Design review of a minibinder against a Hyphomicrobiales plasmid stabilization system protein

The target is a plasmid stabilization system protein from Hyphomicrobiales, with this sequence: MKLVFDDQALADIENIFRWISQDNAAAAKAVVDRLLGSIELLISFPLIGRVGRESGTFEWVVPRLPYIVVYEIHQHADQVLITAVFHGAQDRSRDTEDSE

The site spans a helix, the loop that follows it and a neighboring strand. The starting binder is a helical protein of 84 residues: MSIFEEQVEFFEKLSERFGIKDLLGEERYEEALEALKDAVENNPEQAEMLVEGLMVNYGLYELDDDDELVRMARRILRRLRAAQ

Backbone model:
């Protein structure tokens, strides 16, 4: 399968890097490297995430990091689309417009 | 009783409980099983990440300690960590 990142997911990863870099650039690189390595698991293991709150999505909690990866499996395109990455401790505070 | 067999059995039982095979279809499910075997053989840190992630994503940490999937996952993690 092919790994594809939506623009939002790329922005999320860049924001994580910038957030950590304020204190430690080497740590920021290590976190992003681990995050990207974990995301690559989805190429081979699209089943490792749970069904996401949005229809047609899955959510993957990155082990030993506080991040959650949101993705879609597009079987006809043979691709995994990464749609978002967010901090697990902050997932309750992200977009609450769907809380109706 | 290999760790491969344990991980495959764990994944199959998890999939049965959650309906993952029905969600992804036979072909994708079989591809995932093969990739799991490859990770266990060639990348034990990646295999550990998979089991930990499945425990979190399917809420296994919230289940009773004597739940079959919980016991299997914890045993697999102990074996993977000991092999490293």
């Amino acid at each position: 399968m092919k790994l594809v990142f939506d623009d939002q997911a790329l922005a999320d990863i860049e924001n994580i890097f910038r957030w950590i870099s304020q204190d430690n650039a080497a740590a920021a690189k290590a976190v992003v490297d681990r995050l990207l390595g974990s995301i690559e698991l989805l190429i081979s293991f699209p089943l490792i995430g749970r069904v996401g709150r949005e229809s047609g999505t899955f959510e993957w909690v990155v082990p030993r990091l506080p991040y959650i990866v949101v993705y879609e499996i597009h079987q006809h395109a043979d691709q995994v689309l990464i749609t978002a990455v967010f901090h697990g401790a902050q997932d309750r505070s992200r977009d609450t417009e769907d809380s109706e | 009783m290999s760790i491969f067999e344990e991980q495959v059995e764990f994944f199959e039982k998890l999939s049965e409980r959650f309906g993952i095979k029905d969600l992804l279809g036979e072909e994708r499910y079989e591809e995932a099983l093969e990739a799991l075997k490859d990770a266990v053989e060639n990348n034990p840190e990646q295999a550990e990440m998979l089991v930990e992630g499945l425990m979190v994503n399917y809420g296994l940490y919230e289940l009773d300690d004597d739940d079959e999937l919980v016991r299997m996952a914890r045993r697999i993690l102990r074996r993977l960590r000991a092999a490293q």

All structures and binding outcomes described here are computed rather than measured.

The target presents a hydrophobic surface at L41, F45, L47 and I48, continuing to W60, V61 and P63, with charged R34, R64 and D78 nearby. In the starting model, A32, A35, L36 and A39 of binder helix 2 cover target F45 and its neighbors. Binder helix 3, from Q46 to Y58, reaches across the target's helix, loop and strand. Each variant is made from, and compared with, the parent sequence, meaning the best design up to that point. All mutations are in the binder.

Once M49E+N57Q is introduced into helix 3, the predicted interaction weakens. In the parent sequence, M49 rests against target S38 and L41, while N57 lies against target G49, W60 and V61 and makes backbone hydrogen bonds with R50 and V61. The variant cannot be placed reliably on the target. A charge beside target L41 could be costly, as could an amide extended beyond its hydrogen-bonding partner, but the effects cannot be separated. Neither mutation is kept.

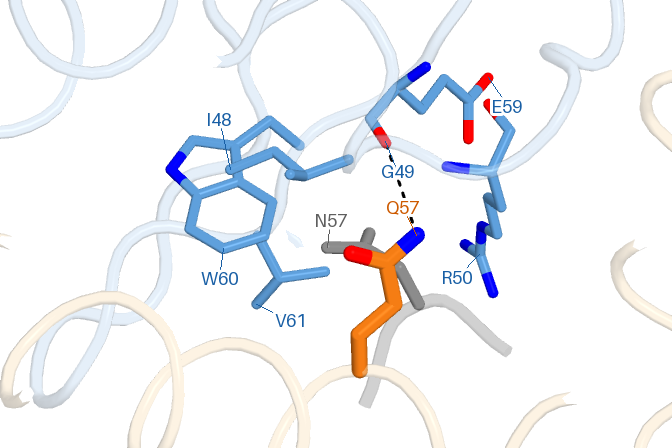
N57Q is shown with the old side chain in gray, the new one in orange and target residues, including R50, W60 and V61, in blue. The close-ups each come from a single predicted structure, whose polar contacts are dashed; a bond that most other predictions lack is treated as absent in the text.

Binding is next evaluated for G53L+V56I, which is predicted to hurt it. Binder G53 only grazes target W60 and P63, and V56, a turn further along helix 3, meets target V61. The model finds no dependable arrangement for the variant. Both mutations add bulk, which may keep the helix from approaching the target closely. The parent sequence stays.

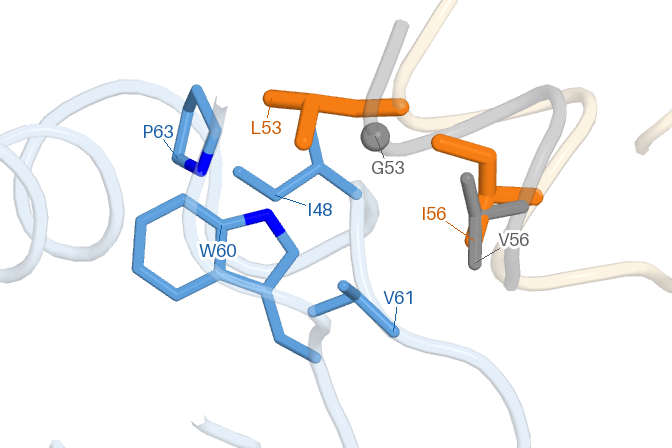
G53L+V56I is shown with target I48, W60, V61 and P63.

When G53I+Y58H is modeled, the complex is destabilized. Binder Y58 originally hydrogen bonds to the backbone of target L47 and G49, which the shorter histidine might not reach. The variant's placement is uncertain, and it is dropped. Both variants that enlarge G53 do worse, suggesting limited room there, although each carries a second mutation.

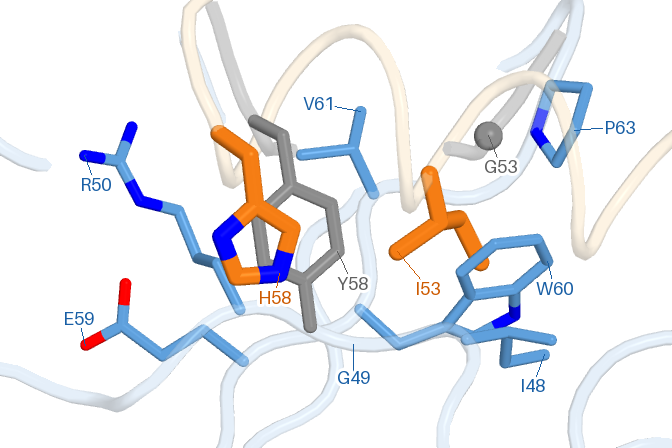
G53I+Y58H is laid onto the parent's pose, with target residues including G49, W60 and P63.

With L23G+A39M introduced, the predicted interaction strengthens greatly. On helix 2, A39 touches only target F45, whereas the longer, flexible methionine reaches L41 too, plausibly burying more of the hydrophobic patch. Loop position 23 stays peripheral, skimming target V51 as leucine and target L47 and Q75 as glycine.

The surrounding interface also shifts. Binder F11 and A32 gain contact with target F45, and binder L24 gains target P46 but loses its backbone hydrogen bond to Q75. Binder I20 and A35 leave target L47 and S44, respectively. A more flexible loop could contribute to this resettling, so neither mutation can take the credit alone. Both enter the parent sequence.

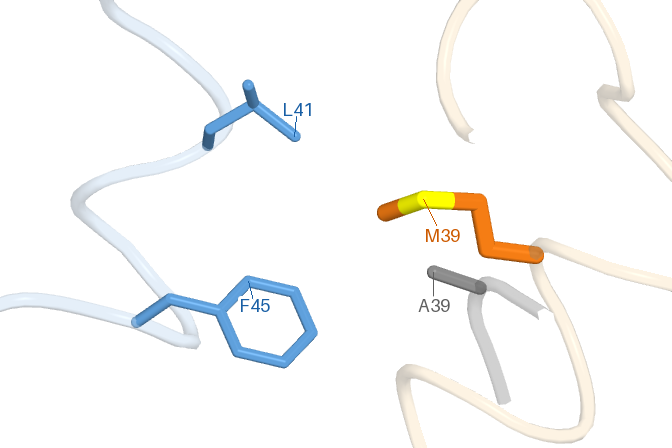
A39M is shown with target L41 and F45.

Evaluation of M39V+Y58E predicts that it hurts binding badly. The short valine has no lasting target contact where methionine spanned L41 and F45. Glutamate at 58 gives up tyrosine's hydrogen bond to the target L47 backbone and only brushes I48 and its neighbors. Binder L50 also loses target I48, although N57 recovers its backbone hydrogen bond to target R50. Reduced hydrophobic coverage is a likely cause, and the pair is discarded.

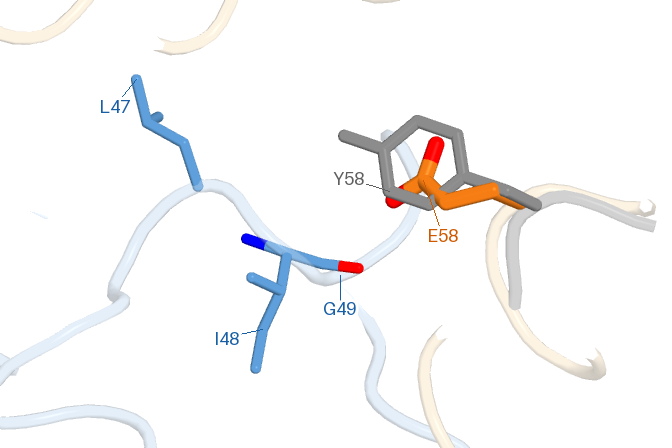
Y58E is shown with target L47, I48 and G49.

When N57I is modeled, the complex is strongly destabilized. The parent's asparagine sits against target W60 and V61 and hydrogen bonds to the V61 backbone, while the variant has no reliable binding arrangement. This single mutation ties the loss to position 57. The exposed strand backbone probably needs a polar partner, which the branched hydrocarbon of isoleucine cannot supply. N57 is retained.

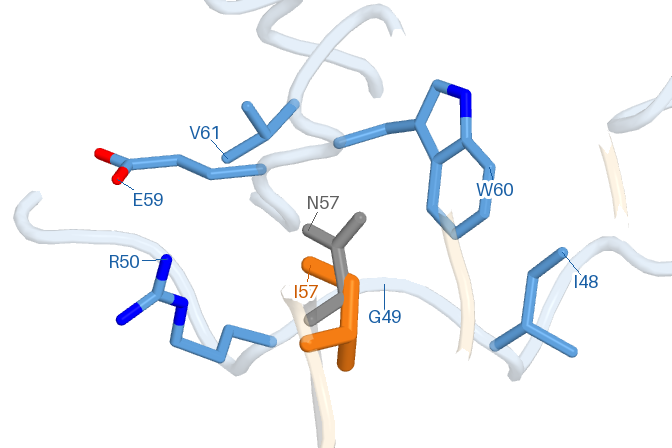
N57I is shown with target residues including R50, W60 and V61.

Once A32F+M49Q is introduced, the predicted interaction persists about unaltered. Phenylalanine at 32 contacts target F45, as alanine did. Glutamine at 49 keeps target R34 but gives up methionine's contacts with S38, L41 and P63. Elsewhere, binder A35 and L54 gain target F45 and W60, respectively, while binder F11 leaves F45 and Y58 loses its hydrogen bond to target L47. These and other shifts may offset one another. The parent sequence is unchanged.

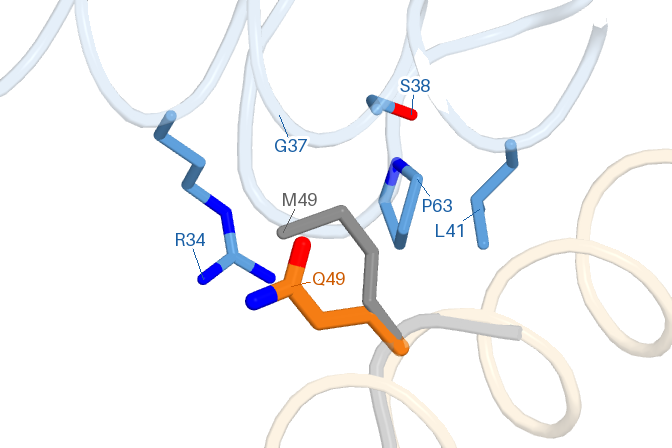
M49Q is shown with target R34, G37, S38, L41 and P63.

Binding is evaluated for E52F, which is predicted to hurt it severely. From helix 3, E52 forms salt bridges with target R34 and R64 and lies against P63. Phenylalanine cannot balance those positive charges, and the variant does not settle convincingly on the target. Lost charge pairing is the likeliest explanation, though the ring's bulk may add to it. E52 stays.

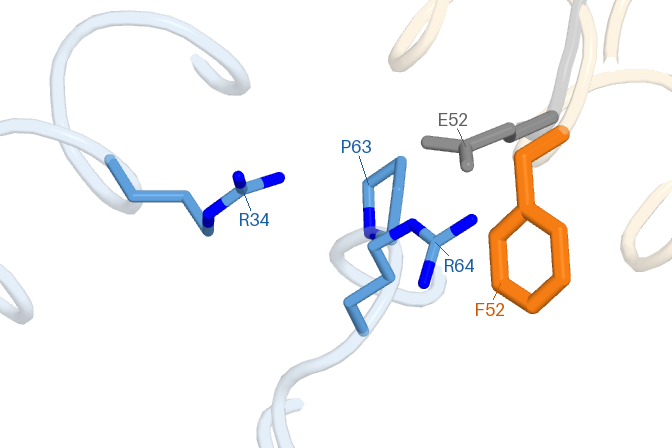
E52F is shown with target R34, P63 and R64.

When S15R is modeled, the complex is stabilized. Neither serine nor arginine at this helix 1 position holds a contact with the target. Elsewhere, binder L24 gains target Q75, L54 gains target W60, and N57 regains its backbone hydrogen bond to target R50. Binder F11 and R28 lose target F45 and M1, respectively, and E52 sits less snugly against target R64 while keeping the salt bridge. The effect may be indirect, and the contacts do not clearly explain it. S15R joins the parent sequence.

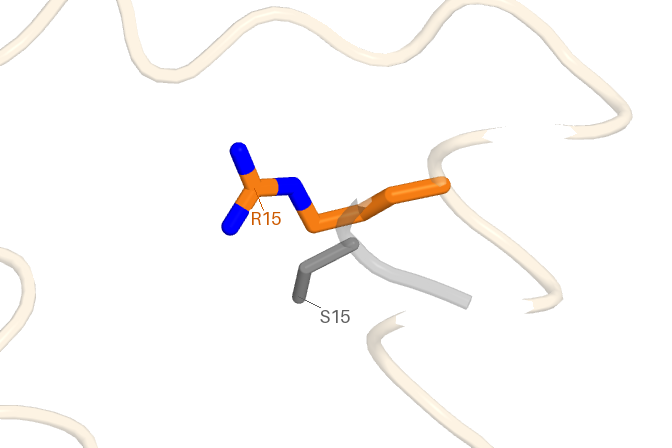
S15R is shown, with no target residue close enough to be drawn.

After Q46A+Y58F is introduced, the predicted interaction weakens. Binder Q46 hydrogen bonds to the backbone of target G37 and leans on L41, whereas alanine keeps only a faint touch on L41. In this parent, Y58 hydrogen bonds to the target I48 backbone and lies against I48 and R50, whereas phenylalanine, lacking the hydroxyl, merely grazes I48. Each mutation removes a polar link to the target backbone, so either could be responsible. Neither is kept.

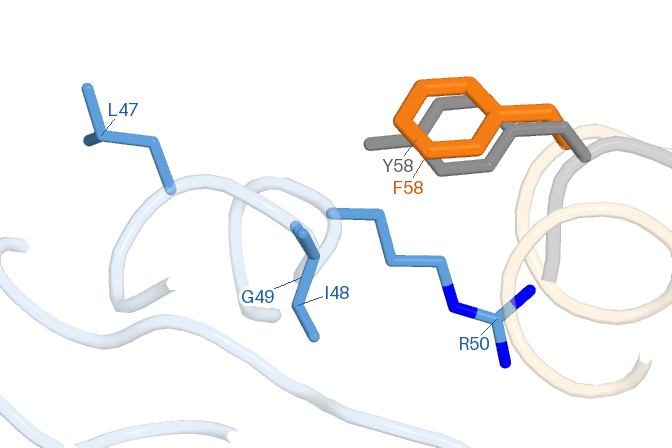
Y58F is shown with target L47, I48, G49 and R50.

Evaluating F11V+E52P gives a large loss in predicted binding. On helix 1, F11 contacts target I48, while the smaller valine only skims F45. Proline at 52 removes the salt bridges to target R34 and R64 and may distort helix 3. Binder Q46 trades target G37 and L41 for a hydrogen bond to E40, and binder L24 loses target P46. The result is consistent with a need for charge at 52, though F11V may contribute. The pair is dropped.

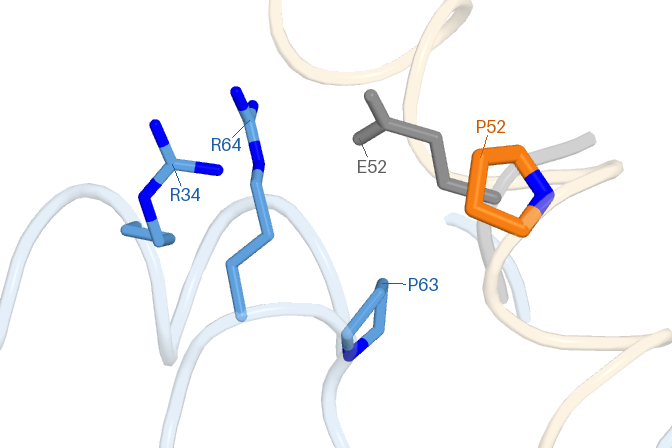
E52P is shown with target R34, P63 and R64.

When R28K+M39L is modeled, the complex is essentially unaffected. Lysine preserves the salt bridge from helix 2 to target D78, and leucine keeps target F45 while losing L41. Either positive side chain therefore seems adequate at 28, and reaching target L41 from position 39 appears dispensable in this pairing. The parent sequence keeps R28 and M39.

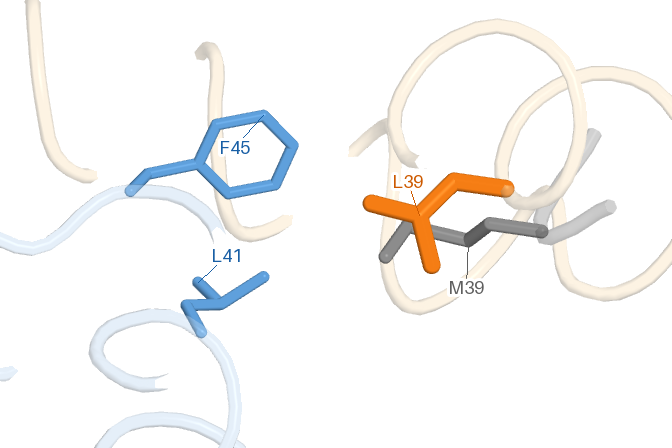
M39L is shown with target L41 and F45.

Once E52D+N57E is introduced, the predicted interaction weakens sharply. No trustworthy placement emerges for the variant. Aspartate keeps the negative charge but has less reach toward target R34 and R64. Glutamate at 57 is longer than asparagine, and its side chain cannot donate a hydrogen bond to the backbone around target V61. Either mismatch could account for the loss, and both mutations are discarded.

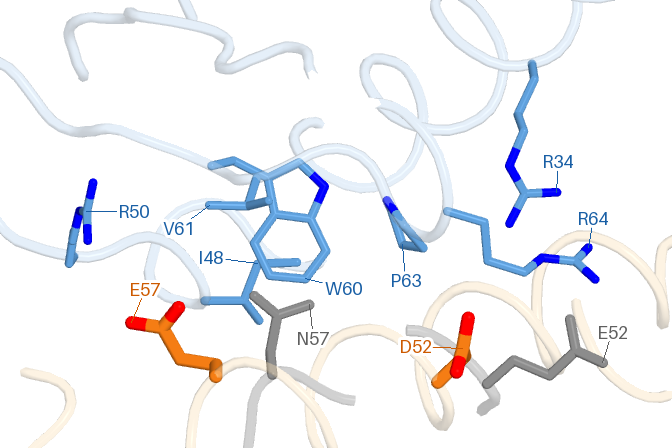
E52D+N57E is shown with target residues including R34, R50, V61 and R64.

Binding is evaluated for A32G, which is predicted to hurt it. Alanine's methyl group rests on target F45, while glycine scarcely reaches S44 or F45. Binder L24 also loses target P46, L47 and Q75. Removing the methyl may both thin the hydrophobic contact and loosen helix 2, with consequences for the adjoining loop. A32 is retained.

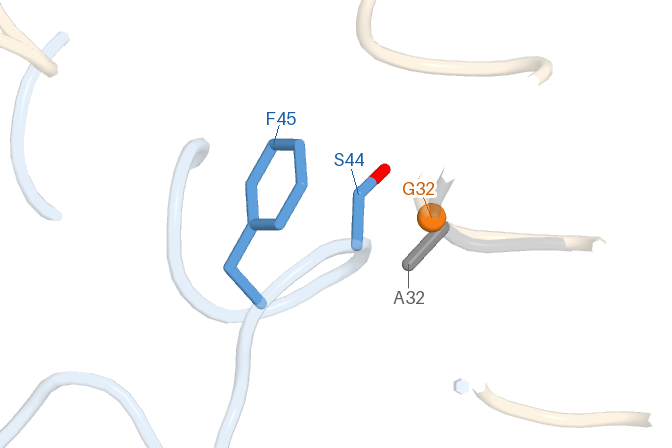
A32G is shown with target S44 and F45.

When L54W+V56F is modeled, the complex is greatly destabilized. Tryptophan at 54 keeps target I48 but exchanges W60 for F45, and phenylalanine at 56 keeps target V61 but loses P63. Binder L36 and M49 lose target F45 and L41, respectively, and the Y58 hydrogen bond moves from target I48 to L47. The larger rings appear to disturb the fit of their neighbors, and neither is carried forward.

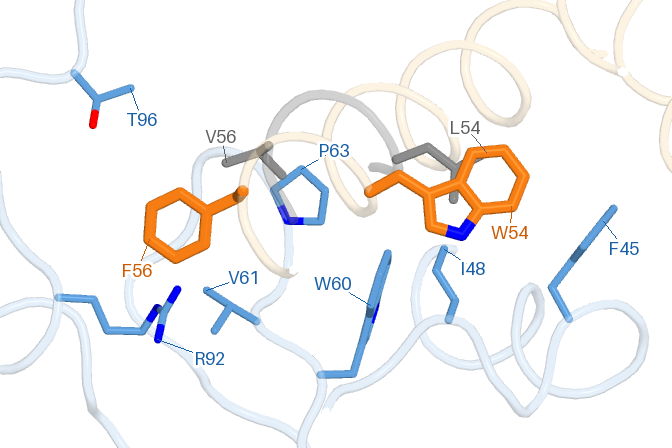
L54W+V56F is shown with target residues including F45, I48, W60, V61 and P63.

With L50Q+E52K introduced, the predicted interaction becomes much weaker. Binder L50 normally covers target L41 and F45, a surface poorly suited to polar glutamine. Lysine at 52 puts a positive charge where glutamate paired with target R34 and R64. Both are plausible penalties, but the variant's position is too uncertain to read its contacts. The parent sequence stands.

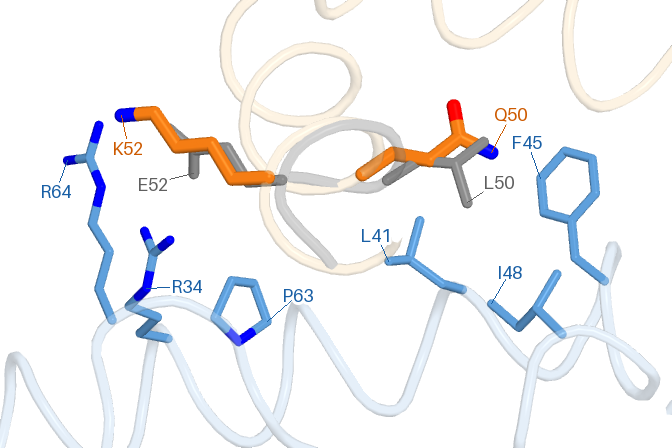
L50Q+E52K is laid onto the parent's pose, with target residues including R34, L41, F45 and R64.

Evaluation of D22S+A32H predicts that it hurts binding. Loop position 22 only brushes target L47 as either aspartate or serine. Histidine at 32 still contacts target F45, but binder L24 loses target L47. Since phenylalanine was tolerated at 32 in an earlier pair, histidine's polarity is a likelier problem than its size, although D22S could instead be altering the loop. Neither mutation is kept.

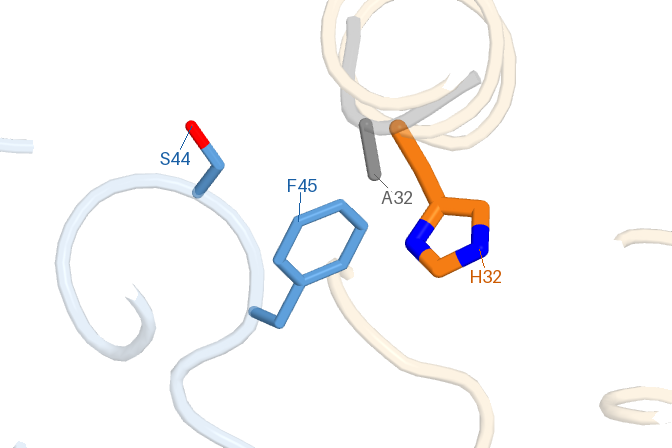
A32H is shown with target S44 and F45.

The best design is S15R+L23G+A39M, which has a confidently modeled interface and is predicted to bind far better than the start: MSIFEEQVEFFEKLRERFGIKDGLGEERYEEALEALKDMVENNPEQAEMLVEGLMVNYGLYELDDDDELVRMARRILRRLRAAQ

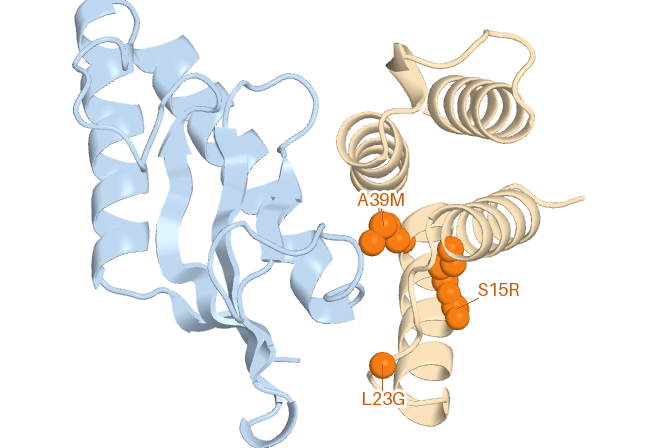
The whole final complex is shown with the target in pale blue, the binder in pale orange and the side chains of S15R+L23G+A39M as orange spheres.

The predictions favor a binder that covers target L41, F45 and I48 with nonpolar side chains. Binder L36, L50 and L54 provide much of this cover, along with methionine, or apparently leucine, at 39. Alanine serves at 32, where glycine does worse. Binder F11 and L24 extend the coverage along the target loop, and a positive residue at 28 pairs with target D78. G23 and R15 belong to the favored sequence, though their roles are unresolved.

On helix 3, the predictions most clearly favor glutamate at 52, paired with target R34 and R64, and asparagine at 57, hydrogen bonded to the target V61 backbone. Hydrophobic replacements at these positions are best avoided. Evidence from paired mutations is less direct, but it favors keeping Q46 and Y58 as partners for the target backbone, glycine at 53, and moderate aliphatic side chains at 54 and 56. It also argues against a negative charge at 49, 57 or 58, a polar residue at 50, and proline or a positive charge at 52.